# Exploring a minibinder's interface with adrenodoxin

The target is adrenodoxin from Enterocytozoonidae, possibly a single domain of it.

Target sequence: MGLPIKNESNCNVYHIIFKYDGNKLKKVTAKEGETLLEVAHKNEIPLEGACEGSLACSTCHVYCDNKIKNFLCKDIKEKENDLLDRAYNVKENSRLGCQIKVNEMLNNKIFEIPRATINLAVDGYVPKPH

Starting binder: SSPLEEYLKELSEEERRENMRIIEELMKEFERMRGKISEKELEAWLKRVKKKFKNARVSLLFMQMIRKLYRQ

All structures and effects on binding described here are computer predictions, not laboratory measurements.

## Helices 1 and 4 of the binder

What happens with aspartate in place of the binder's Glu6 and lysine in place of Leu61?

Prediction: The variant comes out far behind. Glu6 originally sits against the target's like-charged Glu92, and Leu61 against its Lys91 and Glu92. Aspartate keeps that repulsion and lysine removes a hydrophobic contact, but the binder cannot be placed reliably enough to confirm either cause.

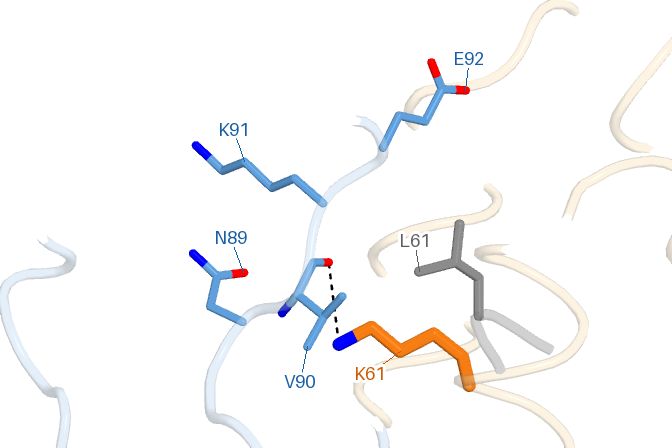
Lysine in place of Leu61 near the target's Val90, Lys91 and Glu92, with the old side chain gray, the new one orange and target residues blue. Here and below, any dashes link polar atoms that lie close in one sampled model; some don't hold up in repeat predictions, and the text doesn't count them.

How about methionine in place of Leu61 and lysine in place of Arg67?

Prediction: Predicted affinity is lower. Both substitutions are conservative, though Arg67 makes a salt bridge with the target's Asp85 that lysine may not reproduce. The docking is too uncertain to tell.

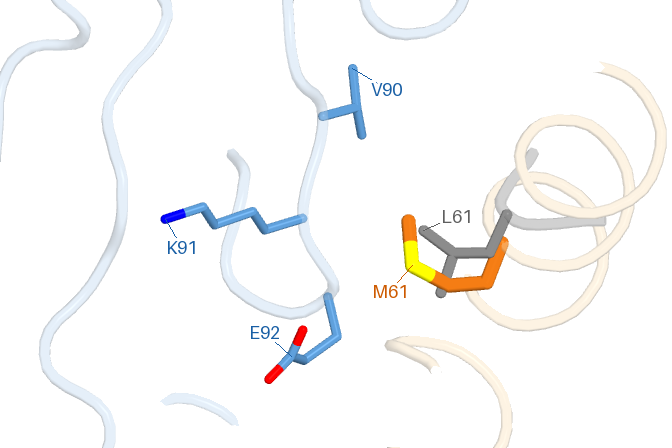
Methionine in place of Leu61, beside the target's Val90, Lys91 and Glu92.

What does tyrosine in place of Glu10 do, together with arginine in place of Met63?

Prediction: This variant is predicted to bind more tightly, and becomes the parent sequence. Glu10 hydrogen-bonds to the target's Asn70, whereas tyrosine lies against both Lys69 and Asn70 and hydrogen-bonds to Lys69. Met63 only grazes the target's Asp85, while arginine forms a salt bridge with it. Either could supply the gain.

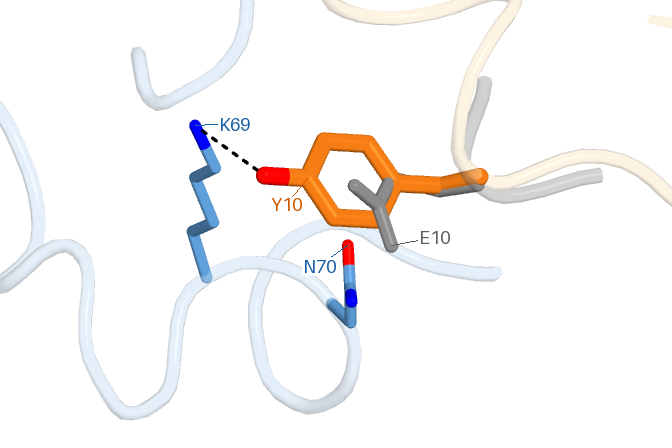
Tyrosine in place of Glu10, with the target's Lys69 and Asn70.

## The binder's N-terminus and position 56

What follows from threonine in place of Tyr7 and valine in place of Ala56?

Prediction: The pair falls behind the parent sequence. Tyr7 rests on the target's Glu92, which the shorter threonine scarcely reaches. Ala56 fits against the target's Asn81, but branched valine only brushes Ile76, Glu78 and Asn81. Looser packing at both sites is a plausible cause.

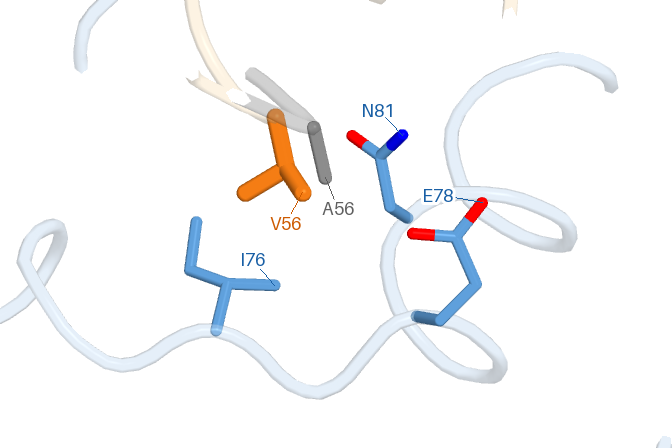
Valine in place of Ala56, near the target's Ile76, Glu78 and Asn81.

And aspartate in place of Pro3, with lysine in place of Ala56?

Prediction: Much weaker binding is predicted. Pro3 normally touches the target's Lys91, and Ala56 its Asn81. A long lysine may not fit where alanine does, though no dependable complex emerges to show it.

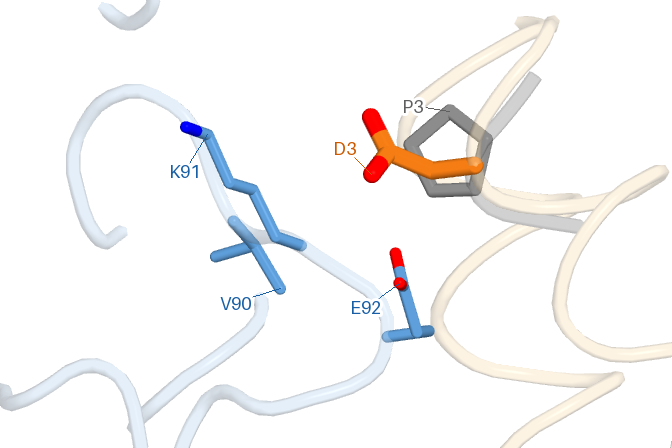
Aspartate in place of Pro3, near the target's Val90, Lys91 and Glu92.

What about phenylalanine in place of Tyr7 and serine in place of Ala56?

Prediction: Predicted affinity is higher, and both substitutions enter the parent sequence. Phenylalanine keeps the ring on the target's Glu92 and also meets Lys74. Serine retains alanine's contact with the target's Asn81, adds Glu78, and hydrogen-bonds to Asn81 and the Ile76 backbone. A small hydroxyl seems to suit this polar spot, although its share of the gain is not isolated.

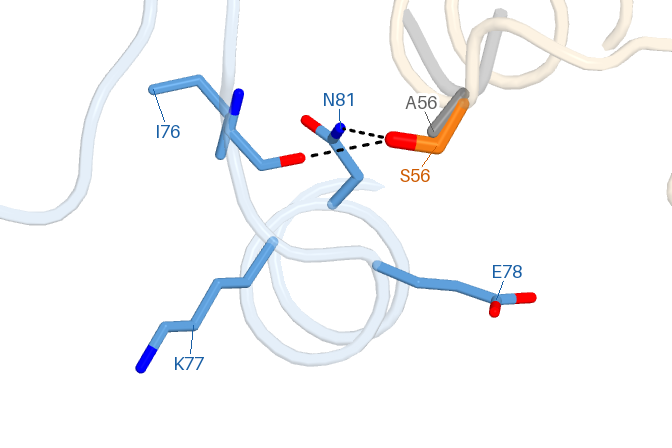
Serine in place of Ala56, among the target's Ile76, Lys77, Glu78 and Asn81.

## Binder helix 4 and the surrounding contacts

How does the binder respond to isoleucine in place of Arg57 and asparagine in place of Gln64?

Prediction: It comes out far behind, with no trustworthy placement. Arg57 hydrogen-bonds to the target's Asn81 and the backbones of Glu92 and Ser94, while Gln64 bonds to the side chain and backbone of Asp85. Isoleucine's side chain cannot make such bonds, and asparagine may be too short.

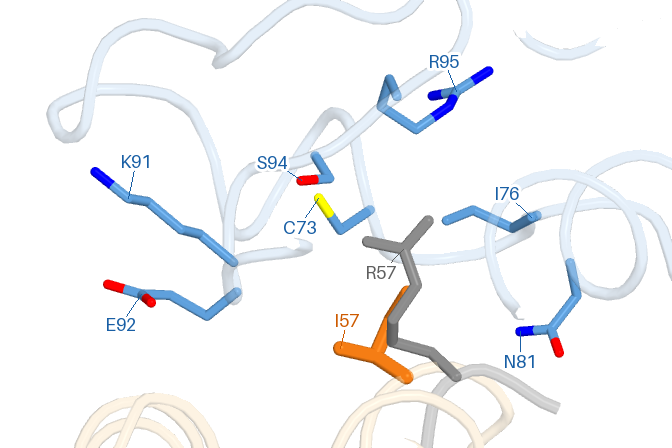
Isoleucine in place of Arg57, with target residues including Asn81, Glu92 and Ser94.

What is the effect of asparagine in place of Lys50 and phenylalanine in place of Leu61?

Prediction: Predicted affinity drops sharply. On helix 3, Lys50's salt bridges to the target's Glu78 and Asp82 shrink to a hydrogen bond with Glu78. Phenylalanine adds the target's Val90 to leucine's contacts, but the binder's Leu60 loses Val90 and its Phe7 loses Glu92. Both lost charge and crowding may contribute.

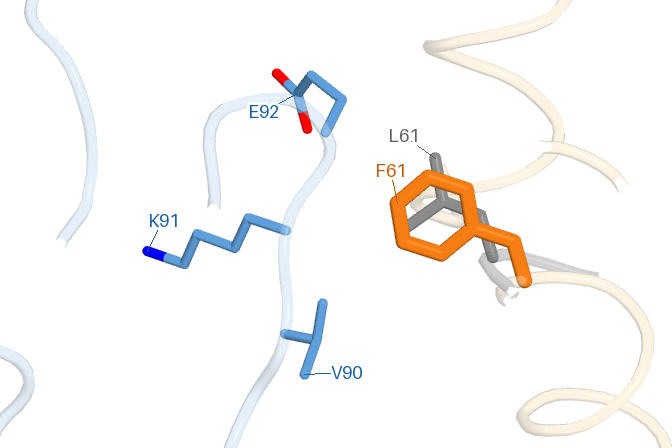
Phenylalanine in place of Leu61, against the target's Val90, Lys91 and Glu92.

What comes of leucine in place of Arg57 and histidine in place of Leu60?

Prediction: The variant is predicted to bind far more weakly, and its position is unresolved. Leu60 ordinarily nestles among the target's Asn81, Leu84, Asp85 and Val90. Polar histidine probably suits this partly hydrophobic patch poorly, and Arg57's hydrogen bonding is removed too.

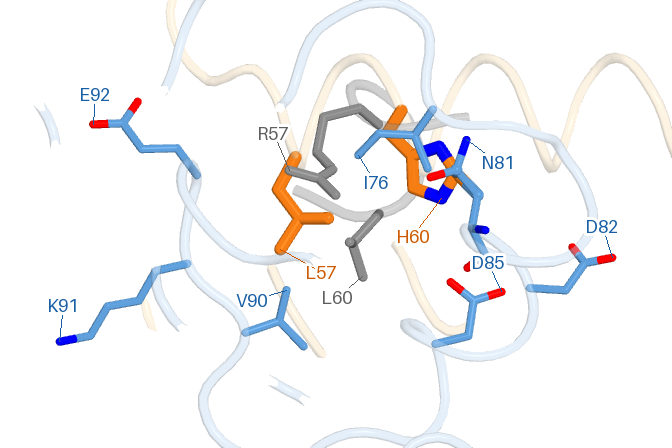
Leucine in place of Arg57 and histidine in place of Leu60, near the target's Asn81, Asp85, Val90 and Glu92.

Where do asparagine in place of Pro3 and phenylalanine in place of Arg67 leave the binder?

Prediction: It comes out behind. Asparagine preserves the contact with the target's Lys91 and hydrogen-bonds to the Val90 backbone, and the binder's Asn55, Arg57 and Arg63 gain contacts. Phenylalanine, however, finds no lasting partner, and losing Arg67's salt bridge to the target's Asp85 may outweigh those additions.

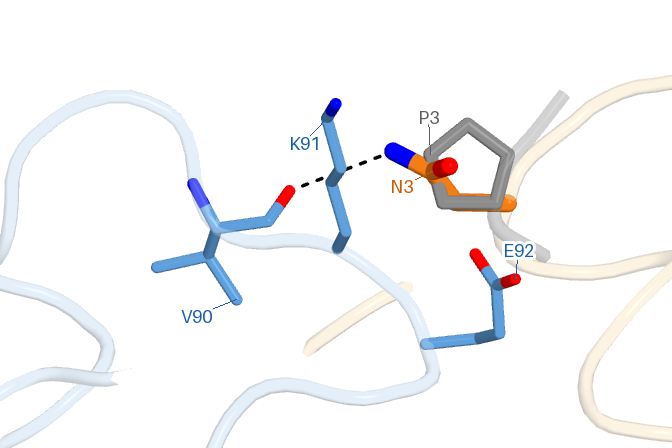
Asparagine in place of Pro3, beside the target's Val90, Lys91 and Glu92.

## Binder helix 1 and its neighbors at the interface

What if the binder has histidine in place of Tyr10 and valine in place of Leu61?

Prediction: Predicted affinity is much lower. Smaller side chains might cover less of the target's Lys69 and Asn70 (from position 10) and Lys91 and Glu92 (from 61), but the modelled arrangement is too doubtful to check.

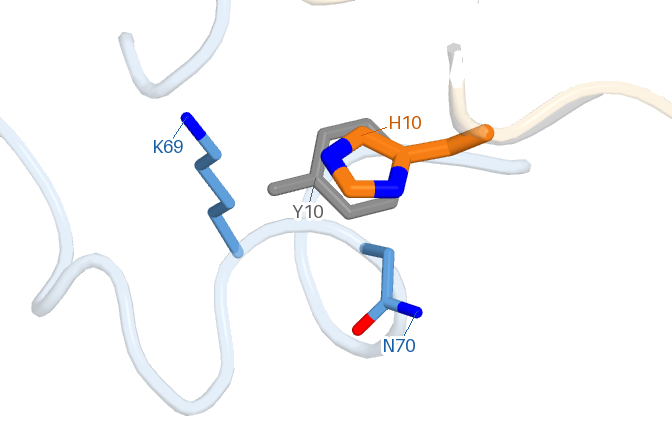
Histidine in place of Tyr10 near the target's Lys69 and Asn70, with the variant laid onto the parent's pose.

How do arginine in place of Tyr10 and histidine in place of Lys50 fare?

Prediction: Weaker binding is expected. Arginine hydrogen-bonds to the target's Asn70 and forms a salt bridge with Glu92, but sits beside the positive Lys69. Histidine touches and hydrogen-bonds to the target's Glu78, replacing neither of lysine's salt bridges, and the binder's Ser56 loses its backbone hydrogen bond. A new ion pair need not mean a net gain.

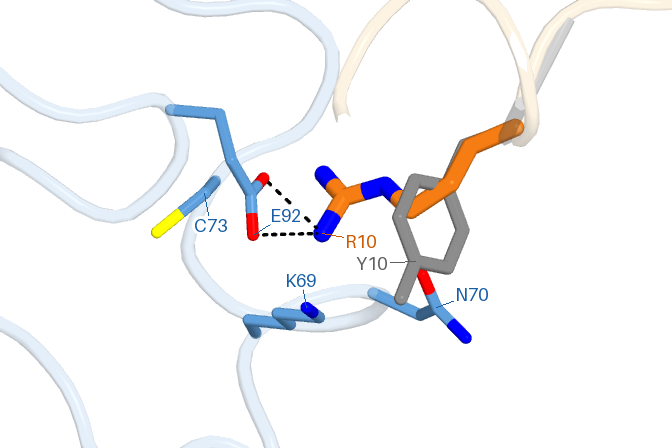
Arginine in place of Tyr10 near the target's Lys69, Asn70 and Glu92, with the parent laid onto the new pose.

What about glutamate in place of Leu61 and phenylalanine in place of Arg67?

Prediction: This pair trails the parent sequence by a wide margin and yields no reliable complex. Glutamate would put negative charge next to the target's Glu92, a possible penalty on top of the missing salt bridge to Asp85.

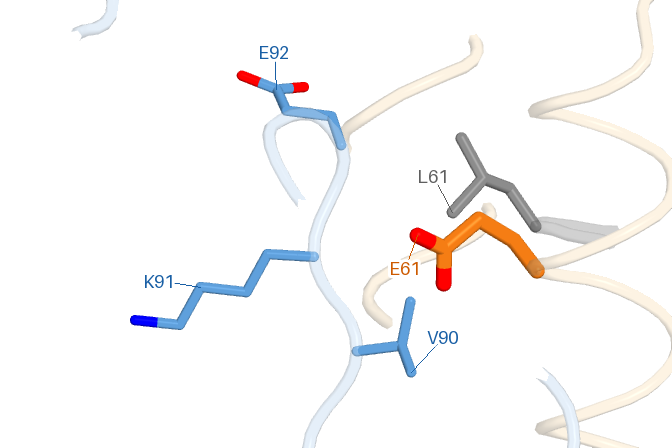
Glutamate in place of Leu61, near the target's Val90, Lys91 and Glu92.

What results from lysine in place of Phe7 and histidine in place of Lys50?

Prediction: The variant is predicted to bind much more weakly. Lysine touches the target's Glu92 without forming a salt bridge and gives up Lys74, while histidine manages just a hydrogen bond to Glu78. The binder's Pro3 and Glu6 also lose their contacts, suggesting that helix 1 loosens.

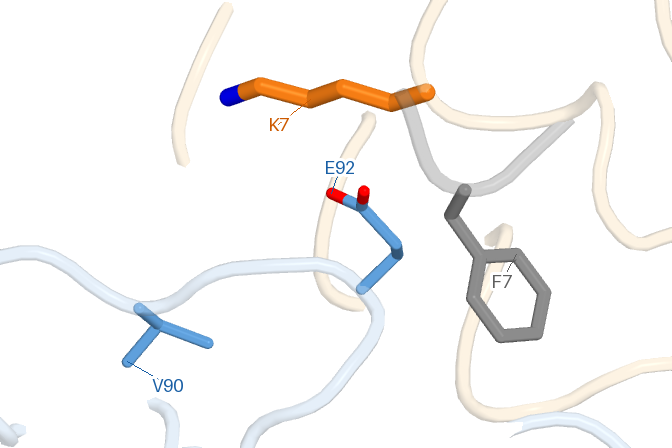
Lysine in place of Phe7 near the target's Val90 and Glu92, with the parent laid onto the new pose.

What happens with lysine in place of Glu6 and tryptophan in place of Tyr10?

Prediction: The variant comes out ahead and takes over as the parent sequence. Lysine stays against the target's Glu92, ending the like-charge pairing, though no salt bridge appears. Where tyrosine covers the target's Lys69 and Asn70, the larger tryptophan spans Lys69, Leu72, Cys73, Glu92 and Asn93. Broader packing and less repulsion could both help.

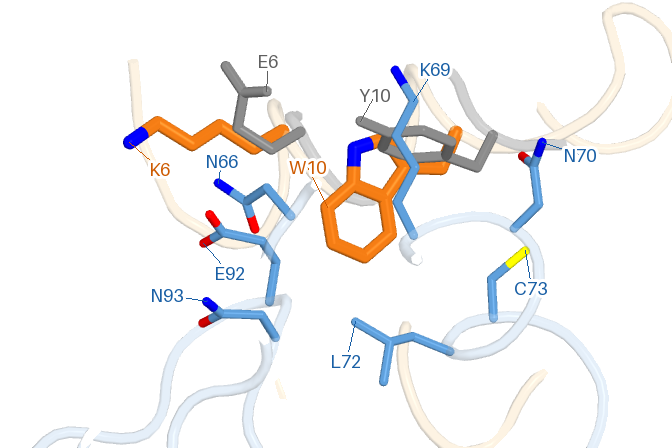
Tryptophan in place of Tyr10 and lysine in place of Glu6, with the target's Lys69, Leu72, Cys73, Glu92 and Asn93.

How does arginine in place of Trp10 combine with glutamate in place of Leu60?

Prediction: Predicted affinity falls steeply, and the docking is uncertain. Two hydrophobic side chains become charged, with arginine presumably near the target's positive Lys69 and glutamate near its negative Asp85.

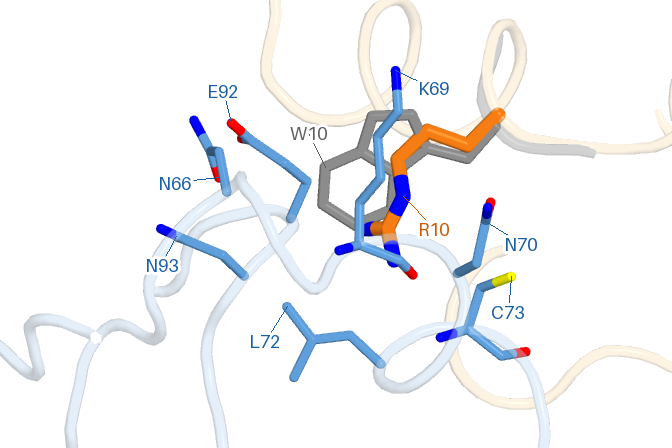
Arginine in place of Trp10 near the target's Lys69, Leu72 and Cys73, with the variant laid onto the parent's pose.

And phenylalanine in place of Trp10, with valine in place of Arg57?

Prediction: The binder lands far behind the parent sequence. Phenylalanine reaches only the target's Lys69 and Asn70, and valine trades arginine's hydrogen bonds for contact with Ile76. The binder shifts, its Ser56 leaving the target's Glu78 and its Leu61 meeting Lys91, consistent with the loss of an anchor.

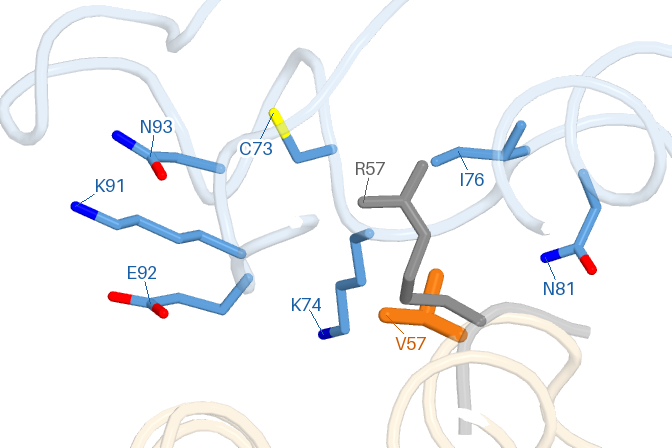
Valine in place of Arg57, with target residues including Ile76, Asn81 and Glu92.

What do histidine in place of Phe7 and arginine in place of Trp10 bring?

Prediction: The variant is predicted to bind more weakly. Phe7, now lying against the target's Cys73 and Glu92, gives way to a histidine that merely skims Glu92. Arginine touches the target's Lys69 and hydrogen-bonds to Asn70, but lacks tryptophan's wider coverage. The binder's Gln64 gains contact with the target's Val90, apparently too little to compensate.

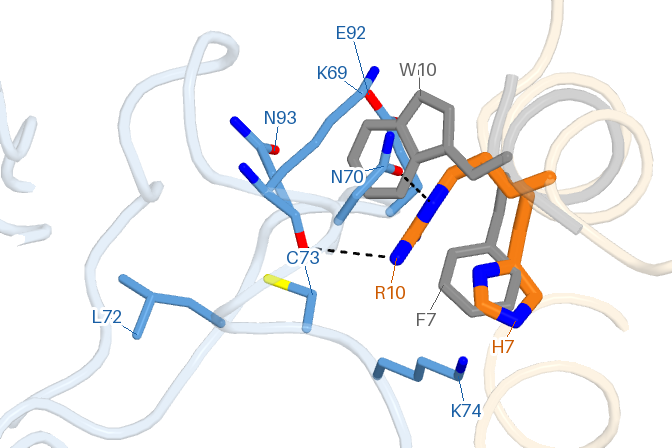
Arginine in place of Trp10 and histidine in place of Phe7, near the target's Lys69, Asn70, Cys73 and Glu92.

## The whole interface

The best design carries Lys6, Phe7, Trp10, Ser56 and Arg63. It is predicted to bind far more tightly than the starting binder, with a confidently modelled interface.

Final binder: SSPLEKFLKWLSEEERRENMRIIEELMKEFERMRGKISEKELEAWLKRVKKKFKNSRVSLLFRQMIRKLYRQ

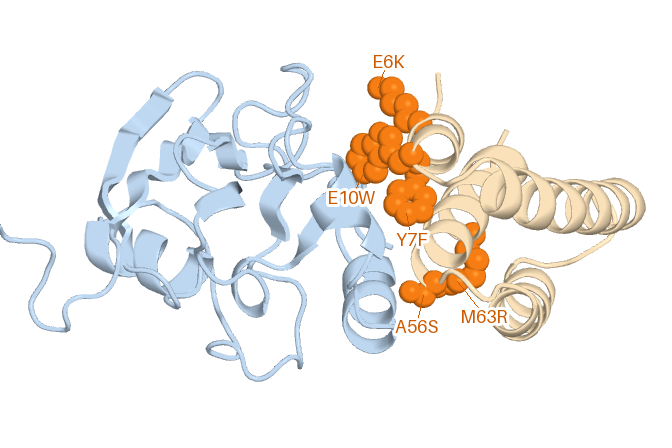
The final complex, with the target pale blue, the binder pale orange and side chains that differ from the start as orange spheres.

Because every variant pairs substitutions, preferences at single positions are inferences. On binder helix 1, the predictions favor a broad aromatic at 10, covering the target's Leu72 and Cys73, and phenylalanine at 7 against Cys73 and Glu92. They also favor lysine at 6 beside the target's Glu92, and keeping Pro3 against its Lys91.

On helix 4, they favor a small, polar serine at 56 and arginine at 57, both hydrogen-bonding to the target's Asn81, with the arginine also reaching the backbone of Glu92 and Ser94. Leucine suits both 60, against the target's Leu84 and Val90, and 61, against Glu92. The target's acidic residues call for positive or hydrogen-bonding partners: Lys50 for Asp82, and Arg63, Gln64 and Arg67 for Asp85.

The predictions argue against hydrophobic replacements for Arg57 or Arg67, losing the charge at 50, bulk at 56, polar side chains at 7 or 60, arginine at 10, and every tested replacement for Leu61.